# Mutations in a minibinder against an Rrf2 family transcriptional regulator

The target is an Rrf2 family transcriptional regulator from Candidatus Falkowbacteria.

Target sequence: MVVNNTILYALLGLIYLAKNTKRSVKIGEIAKAEKISVSFLQKVFQALSRGKIVKASFGPNGGFVLARPAGKITLYQVIKVMKPEEDRTAKALMCEVCRHRDGKLLVHFMMHLRDDFLQYLKSVNLENLVAHPLIKHK

Starting binder sequence: MKYYKFLVKLMKRVFKKLVIKSKEQLEVLIDEFNILSFVLIMKTKDPEERKEIREEFREIQREFIENNLKKQ

A model of the two together, with the target as the first chain:
């Protein structure tokens, strides 16, 4: 659940859109600027579109725009869209850890720290990321 | 004060016995290690303590991955 390459590329693409809010932006332009494979970025933006983070327009003048203002798009929303099953898988892992004698205490700490992490993700939006380059190297 | 060292000891004991059955489970577990270290670092102001947390979690992750490769 920590930012992997898929989420990193989603954020780089979204930051690019947040810097270019007055026009529709083509995937090829983003891919060139961020040095990401076009096919990979297309898959990323399809998921973002299904999750209503971006809007697609089609045709020769087509491209993508943010579906909402950058200040209304949080890291939590982006990660949730890109990894919808990750929370369920993480909870299943914690249930397995709980089966061990020392595991219940460990899971208590893990769940508490995970809640703090989720609160952090909900507190950071794309507007913050444009102003502060958190994404460069965590 | 040094509550992350207690957490690290628990992790080492439990994860020694934990059996990972898929690459997907391993990736999720690695993600959980990174989440734990990130949050602990965010809550810690002492730069030296931040460095220690970072190193401890990297060591746990390295040991766990190596042990799971050997359990083939």
């Amino acid at each position: 659940m920590v930012v992997n390459n898929t989420i990193l590329y989603a954020l780089l693409g979204l930051i690019y859109l947040a810097k270019n809010t007055k026009r529709s932006v083509k995937i090829g332009e983003i891919a060139k600027a961020e040095k990401i494979s076009v096919s990979f970025l297309q898959k990323v933006f399809q998921a973002l579109s299904r999750g209503k983070i971006v809007k697609a327009s089609f045709g020769p003048n087509g491209g993508f725009v943010l579906a909402r203002p950058a200040g209304k798009i949080t890291l939590y929303q982006v990660i949730k869209v890109m990894k919808p099953e990750e929370d369920r898988t993480a909870k299943a892992l914690m249930c397995e850890v709980c089966r061990h004698r020392d595991g219940k205490l460990l899971v208590h700490f893990m769940m508490h720290l995970r809640d703090d992490f989720l609160q952090y993700l909900k507190s950071v939006n794309l507007e913050n990321l444009v102003a502060h380059p958190l994404i460069k190297h965590k | 004060m040094k509550y992350y060292k207690f957490l690290v000891k628990l992790m080492k004991r439990v994860f020694k016995k934990l059996v990972i059955k898929s690459k997907e489970q391993l990736e999720v577990l690695i993600d959980e290690f990174n989440i734990l270290s990130f949050v602990l670092i965010m809550k810690t102001k002492d730069p030296e303590e931040r460095k220690e947390i970072r190193e401890e979690f990297r060591e746990i992750q390295r040991e766990f991955i190596e042990n799971n490769l050997k359990k083939q």

Every structure and every effect on binding reported here comes from computation, not from experiment.

## Binder helix 2 and the target's L113–Y120 surface

Once V39→E is in the binder's second helix, predicted affinity is essentially unchanged. The valine rests against target L113 and F117. Glutamate keeps these contacts and adds a hydrogen bond to the F117 backbone, but it also brings its negative charge close to target D116. The new bond and the repulsion may offset each other. The starting design remains the running best.

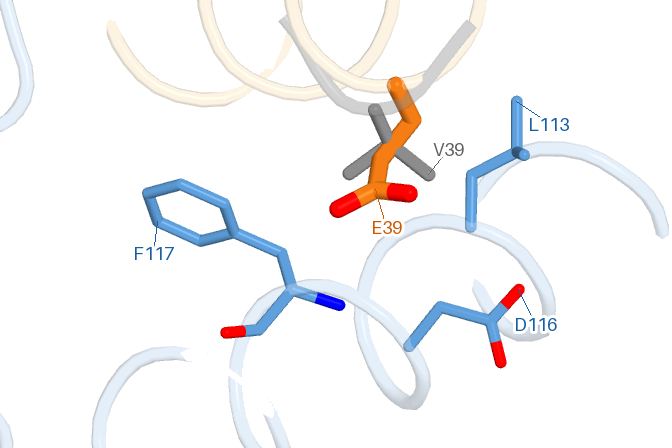
V39→E beside target L113, D116 and F117, with the old side chain in gray, the new one in orange and the target's residues in blue. Dashes in these pictures mark polar contacts in a single prediction; some don't hold up in repeat predictions, and the text doesn't count them.

I35→Y, one turn earlier in the same helix, is predicted to disfavor binding. Isoleucine sits among target V2, R114 and F117, whereas the tyrosine mutant cannot be placed on the target with any certainty. The larger, rigid ring may not fit this space, although there is no reliable structure to confirm that. I35 stays.

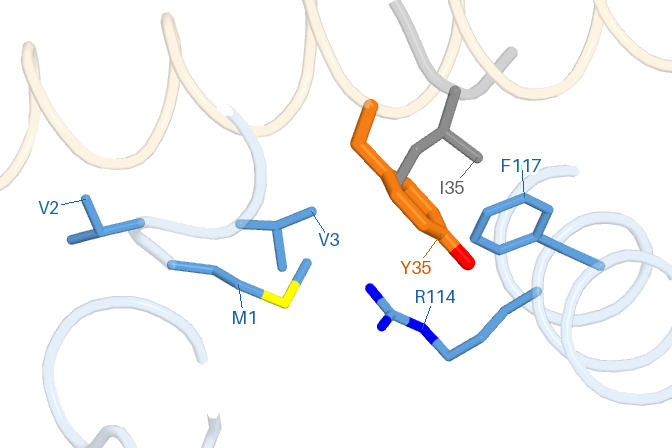
I35→Y with target M1, V2, V3, R114 and F117.

After M42→R, the binder is predicted to bind more tightly. Both side chains lie against target Y120, so the contacts alone do not explain the gain. Arginine can pair its positive charge with an aromatic ring and tolerates solvent better than methionine, either of which might help. This mutant becomes the running best.

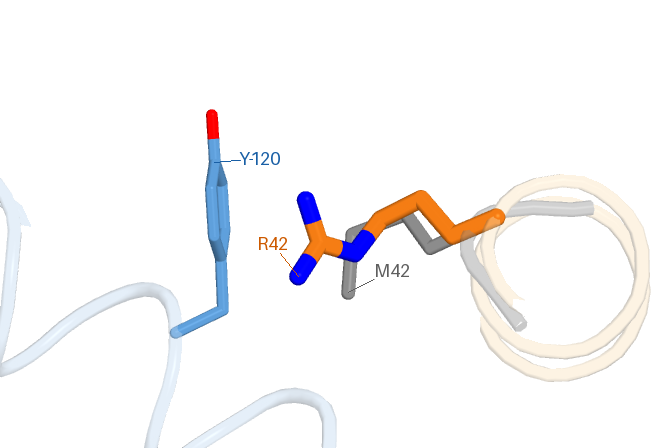
M42→R beside target Y120.

Against the target, the K17→T mutant is predicted to perform on par with the running best. At the end of binder helix 1, lysine only grazes target H100, while threonine forms a hydrogen bond to it. Such a bond may add little if it merely replaces bonds to water. The mutation is not kept.

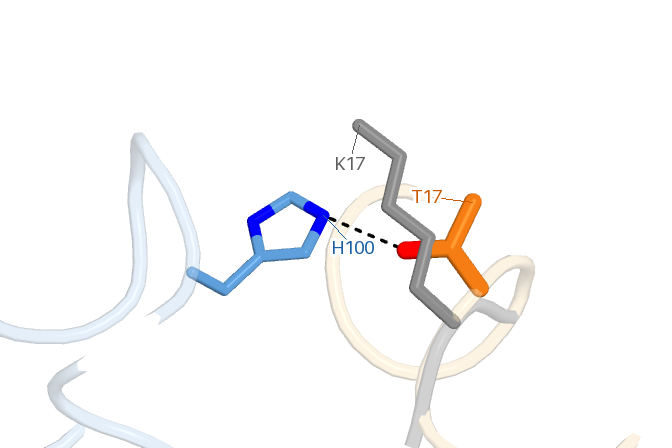
K17→T beside target H100.

The computed binding call for L40→R is a loss. Leucine in helix 2 touches target L113, but arginine finds no lasting partner. Other binder residues are affected too: L10, L36 and V39 lose their contacts with target F109, M110 and F117, respectively, while V28 gains target L93 and I35 gains target L113. A long, charged side chain beside this hydrophobic surface seems to unsettle the surrounding fit. L40 is retained.

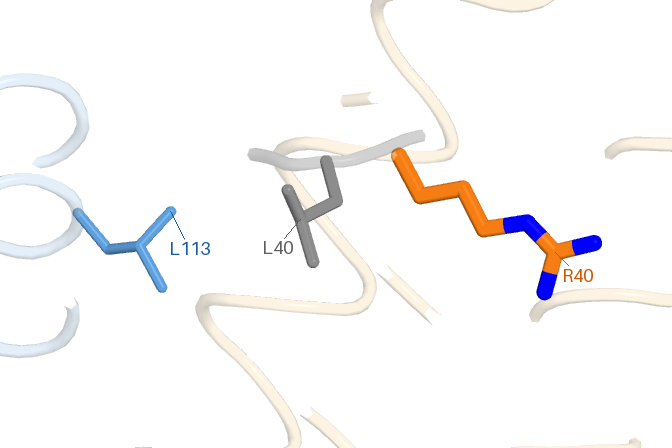
L40→R beside target L113.

## The binder's loop and the start of helix 2

With L18→K in the loop between the first two helices, affinity is expected to stay about the same. Leucine lies against target E96 and V97, whereas lysine only brushes target H100. Binder F15 takes up a contact with V97 and binder V28 reaches target L93, which may make up for the missing leucine. The running best stands.

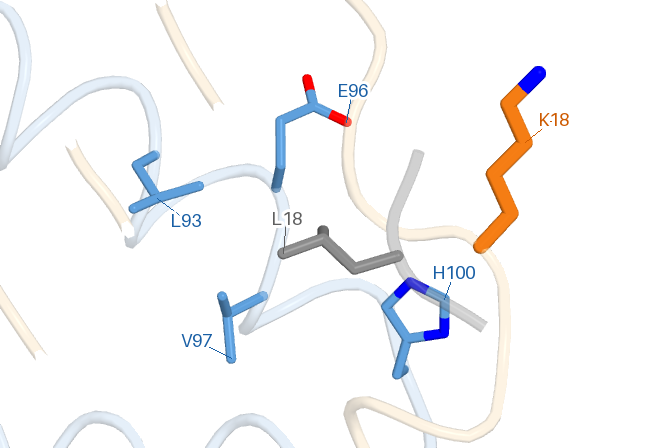
L18→K with target L93, E96, V97 and H100.

Q25→E, near the start of helix 2, has a neutral predicted influence on binding. Glutamine makes marginal contact with target T89, and glutamate is similarly distant from target T89 and L93. The mutation adds a charge without giving it a partner or much changing the shape of the side chain. It is not carried forward.

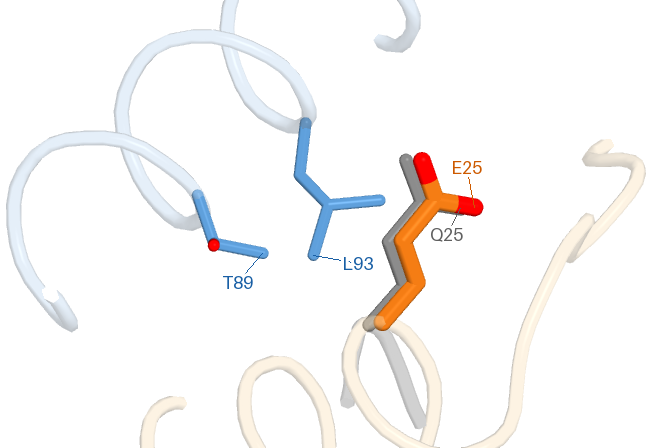
Q25→E near target T89 and L93.

## Along helix 2 and its neighbors

After N34→E, the binder is predicted to bind more tightly. Asparagine in helix 2 hardly reaches target M1. The longer glutamate lies against M1 and forms a hydrogen bond to the backbone of target V2. Its extra reach and its carboxylate, a good acceptor for backbone NH groups, plausibly suit the target's N-terminal segment. E34 joins R42 in the running best.

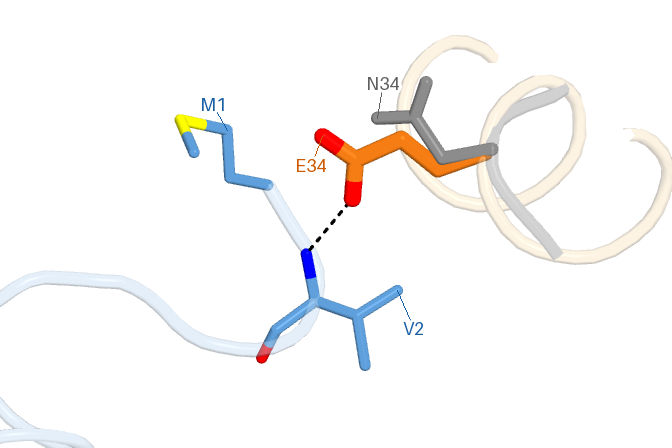
N34→E beside target M1 and V2.

The L36→I + V39→E mutant is predicted to outperform the running best. At binder position 36, leucine touches target M110 and L113, and isoleucine keeps only L113. E39 again bonds to the backbone of target F117 while sitting near the like charge of D116, and binder L40 loses contact with target L113.

These contacts give no clear reason for the gain. V39→E alone was neutral in the starting design, which points toward I36 or the combination, but L36→I is not tested separately. Both mutations are carried forward.

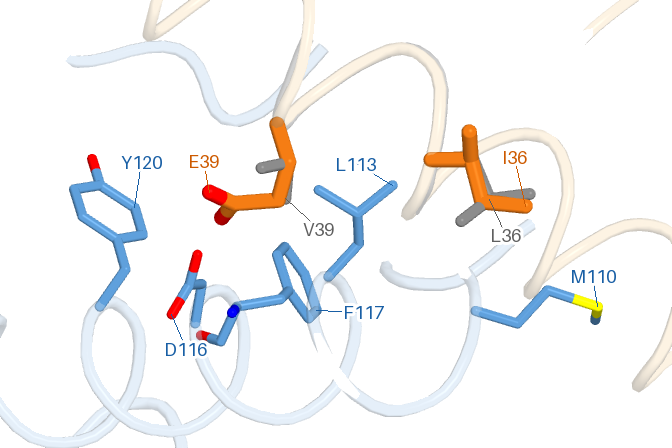
L36→I + V39→E with target M110, L113, D116, F117 and Y120.

For I20→A, the predicted effect on binding is no change. This loop isoleucine only skims target L93, and alanine has no persistent contact at all. Nearby, binder L18 lets go of target E96 and V97, while binder F15 picks up V97 and binder Q25 meets L93. Position 20 appears to contribute little directly, and the running best keeps its isoleucine.

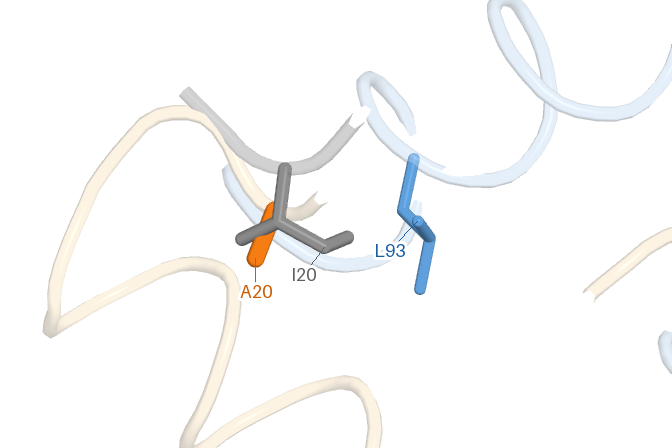
I20→A near target L93.

Once M11→A + I36→S is in the sequence, predicted affinity is lower. In helix 1, alanine still touches target L106, as methionine does. In helix 2, serine gives up the isoleucine's firm contact with target L113 and only grazes M110 and L113. Binder F15 also loses target M110, which binder F33 now meets, and the salt bridge from binder K21 to target E96 disappears. Both mutations remove hydrophobic bulk, a plausible cause, but this mutant cannot divide the loss between them. Neither is kept.

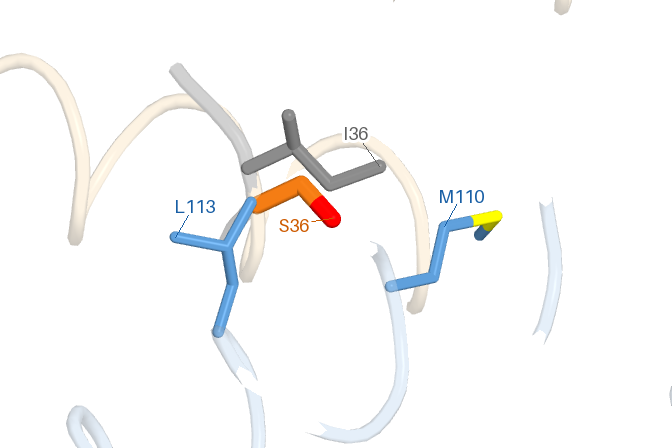
I36→S beside target M110 and L113.

D31→E in helix 2 is predicted to weaken binding. Aspartate forms hydrogen bonds to the backbone of target M1 and V2 and a salt bridge with target K83, despite the nearby negative charge of target E86. Glutamate preserves the salt bridge and the bond to M1 but loses the bond to V2. Because the charge is the same, the likely explanation is geometric: the shorter side chain places its carboxylate better. D31 stays.

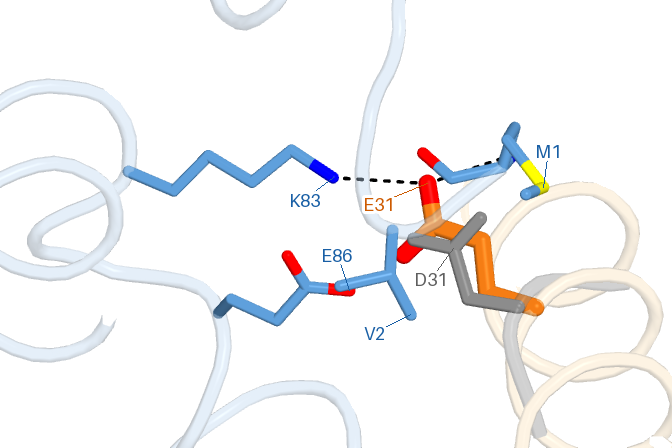
D31→E with target M1, V2, K83 and E86.

## Helix 1 and the facing positions of helix 2

After L7→M, the binder is expected to bind as before. Leucine in helix 1 rests on target F109. Methionine keeps that contact and extends to target L113, which binder L40 also regains. The added contacts bring no clear benefit, suggesting that either hydrophobic side chain covers this patch adequately. L7 is retained.

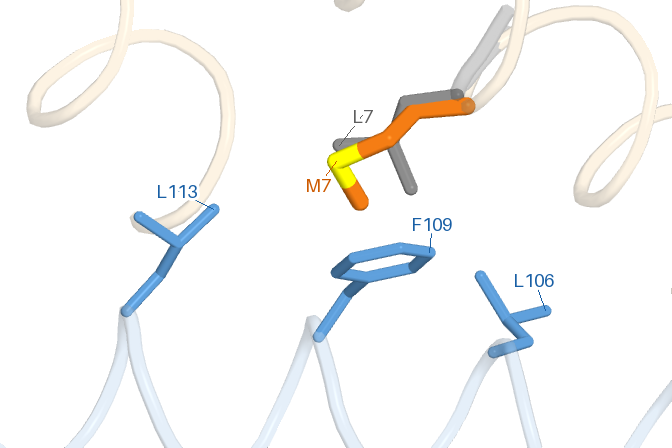
L7→M with target L106, F109 and L113.

In the prediction, the E39→T mutant roughly matches the running best. Threonine stays against target L113 and D116. It loses the contact and backbone hydrogen bond with target F117, but it also removes the repulsion from D116, which now forms a salt bridge with binder R42. Valine, glutamate and threonine thus all appear acceptable here, and the earlier gain from L36→I + V39→E seems not to depend on glutamate specifically. The running best keeps E39.

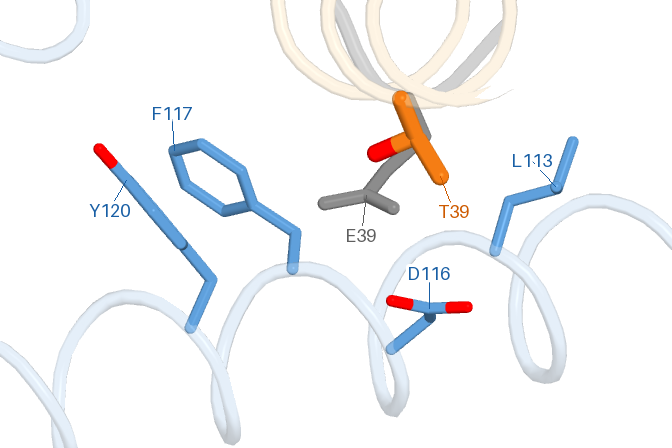
E39→T with target L113, D116, F117 and Y120.

The modelled outcome for F15→M is a loss of binding strength. The phenylalanine in helix 1 spans target L106 and M110, while methionine retains only a faint contact with L106. Both residues are hydrophobic, so the difference probably lies in the broad, rigid ring, which covers a surface that a narrow, flexible chain does not. F15 stays.

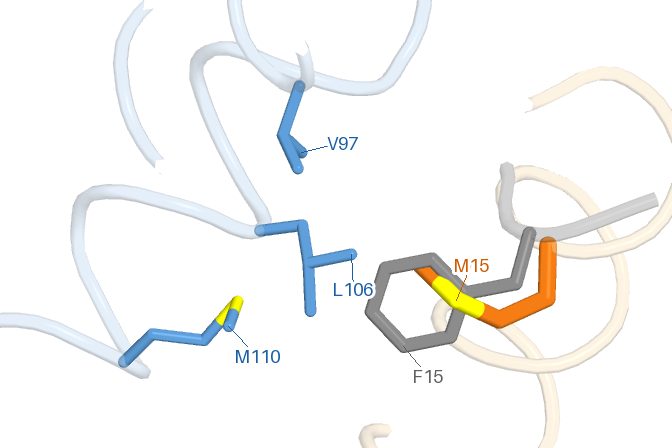
F15→M with target V97, L106 and M110.

With V14→L + D31→I in the sequence, affinity is predicted to be far lower. Valine in helix 1 nestles among target H100, D102, G103 and L106, but leucine touches only V97 and H100. At binder position 31, isoleucine keeps a contact with target V2 and forfeits both the backbone hydrogen bonds and the salt bridge to target K83. Binder F15 also loses target M110.

The loss of the polar contacts fits the sensitivity seen with D31→E, and leucine may be too large for the valine's site. Neither mutation is tested alone, so their shares are unknown. Both are dropped.

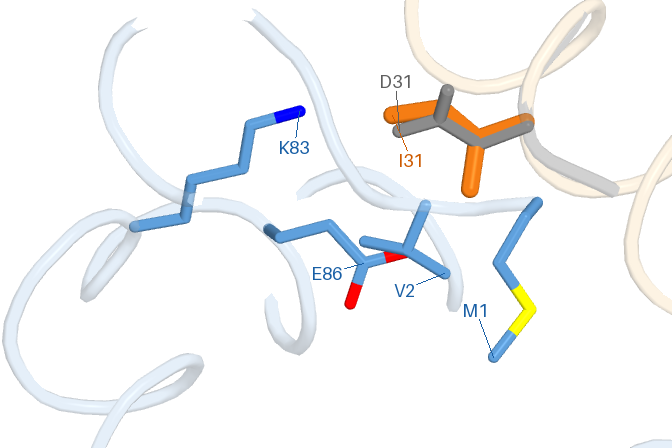
D31→I with target M1, V2, K83 and E86.

M11→A on its own is predicted to disfavor binding. Alanine still contacts target L106, although with much less side chain than methionine. The surroundings rearrange: binder F15 replaces L18 against target V97, and binder F33 replaces E32 against target M110. Methionine probably fills space that holds these neighbors in position. This mutation could account for the earlier loss with M11→A + I36→S, leaving the effect of serine unresolved. M11 is retained.

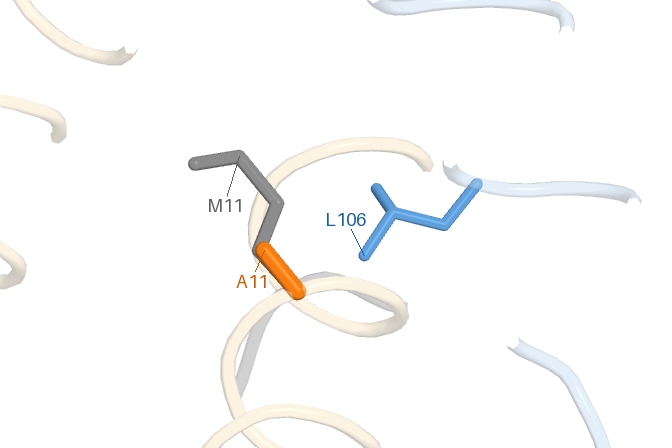
M11→A beside target L106.

## Helix 2 against target L93

After Q25→M, the binder is expected to bind more tightly. Glutamine only brushes target T89 and L93, whereas methionine settles against target A92, L93 and E96. Farther along helix 2, binder E34 gains a contact with target V2. Glutamate at position 25 was neutral, so the benefit likely comes from the nonpolar side chain, which can cover a partly hydrophobic patch that neither polar residue engages well. This mutant becomes the running best.

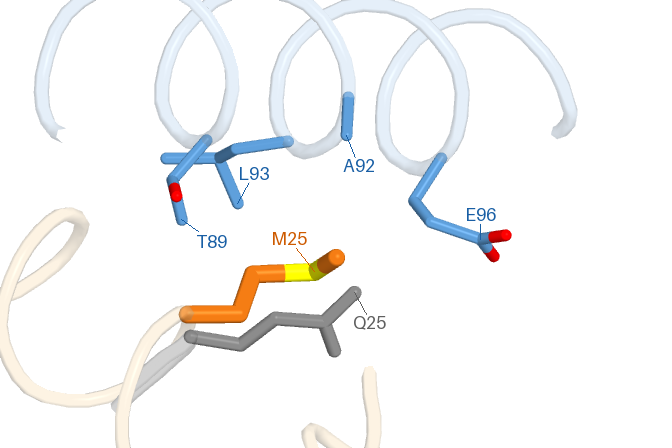
Q25→M with target T89, A92, L93 and E96.

Against the target, the L29→A mutant is predicted to do about as well as the running best. Alanine, like leucine, touches target L93. Elsewhere the changes are mixed: binder F6 and L10 lose target F109, while binder F15 gains target V97 and binder L40 gains target L113. With M25 also covering L93, a large side chain at position 29 may be dispensable. The mutation is not adopted.

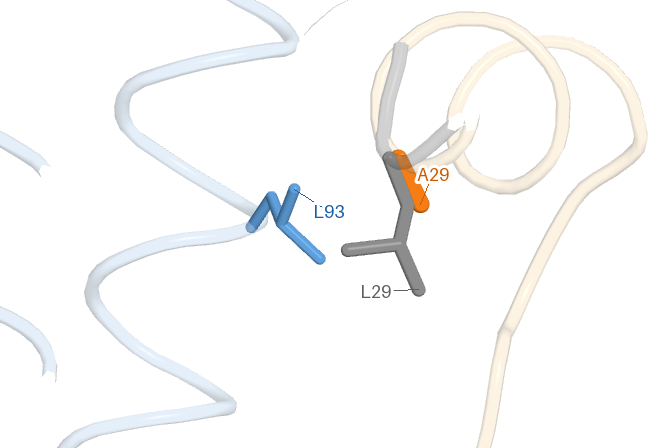
L29→A beside target L93.

## The complete interface

The best design overall carries Q25→M + N34→E + L36→I + V39→E + M42→R, all in helix 2. It is predicted to bind far better than the starting design, and its interface is modelled with confidence.

Final binder sequence: MKYYKFLVKLMKRVFKKLVIKSKEMLEVLIDEFEIISFELIRKTKDPEERKEIREEFREIQREFIENNLKKQ

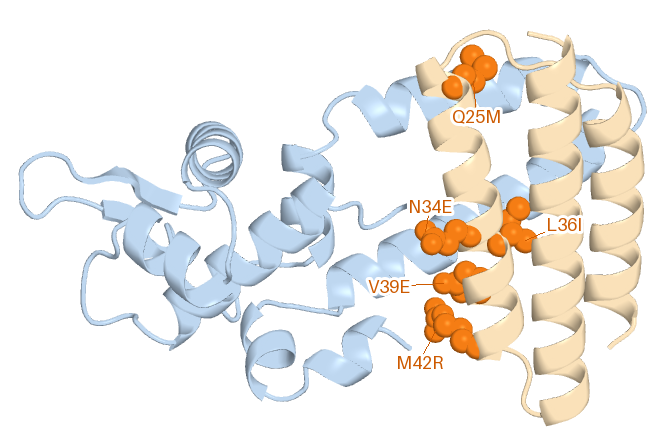
The whole final complex, with the target in pale blue, the binder in pale orange and the side chains that differ from the start as orange spheres.

## What the target favors in a binder

The predictions favor a well-fitted hydrophobic face across target L106, F109, M110, L113 and F117. On binder helix 1, they prefer methionine to alanine at position 11 and an aromatic ring to methionine at 15. On helix 2, they support isoleucine at 35, leucine at 40 and, with less direct evidence, isoleucine at 36. Binder Y3, F6, L10 and F38 add nonpolar contacts, and R13 and K43 form salt bridges with target D102 and D116, although none of these positions is varied.

At the target's N-terminus, the predictions favor acidic side chains of the appropriate length: aspartate at binder position 31 for the M1–V2 backbone and K83, and glutamate at 34 for the V2 backbone. Toward the two ends of helix 2, they favor methionine at 25 against target A92, L93 and E96, and arginine at 42 against target Y120.

Binder positions 7, 17, 18, 20, 29 and 39 tolerate the substitutions tried, and an added hydrogen bond or contact there does not by itself improve predicted binding. The changes to avoid are a bulky ring at 35, arginine at 40, less hydrophobic bulk at 11 or 15, and replacement of the aspartate at 31. Leucine at 14 and serine at 36 also warrant caution, though each appears only alongside another mutation.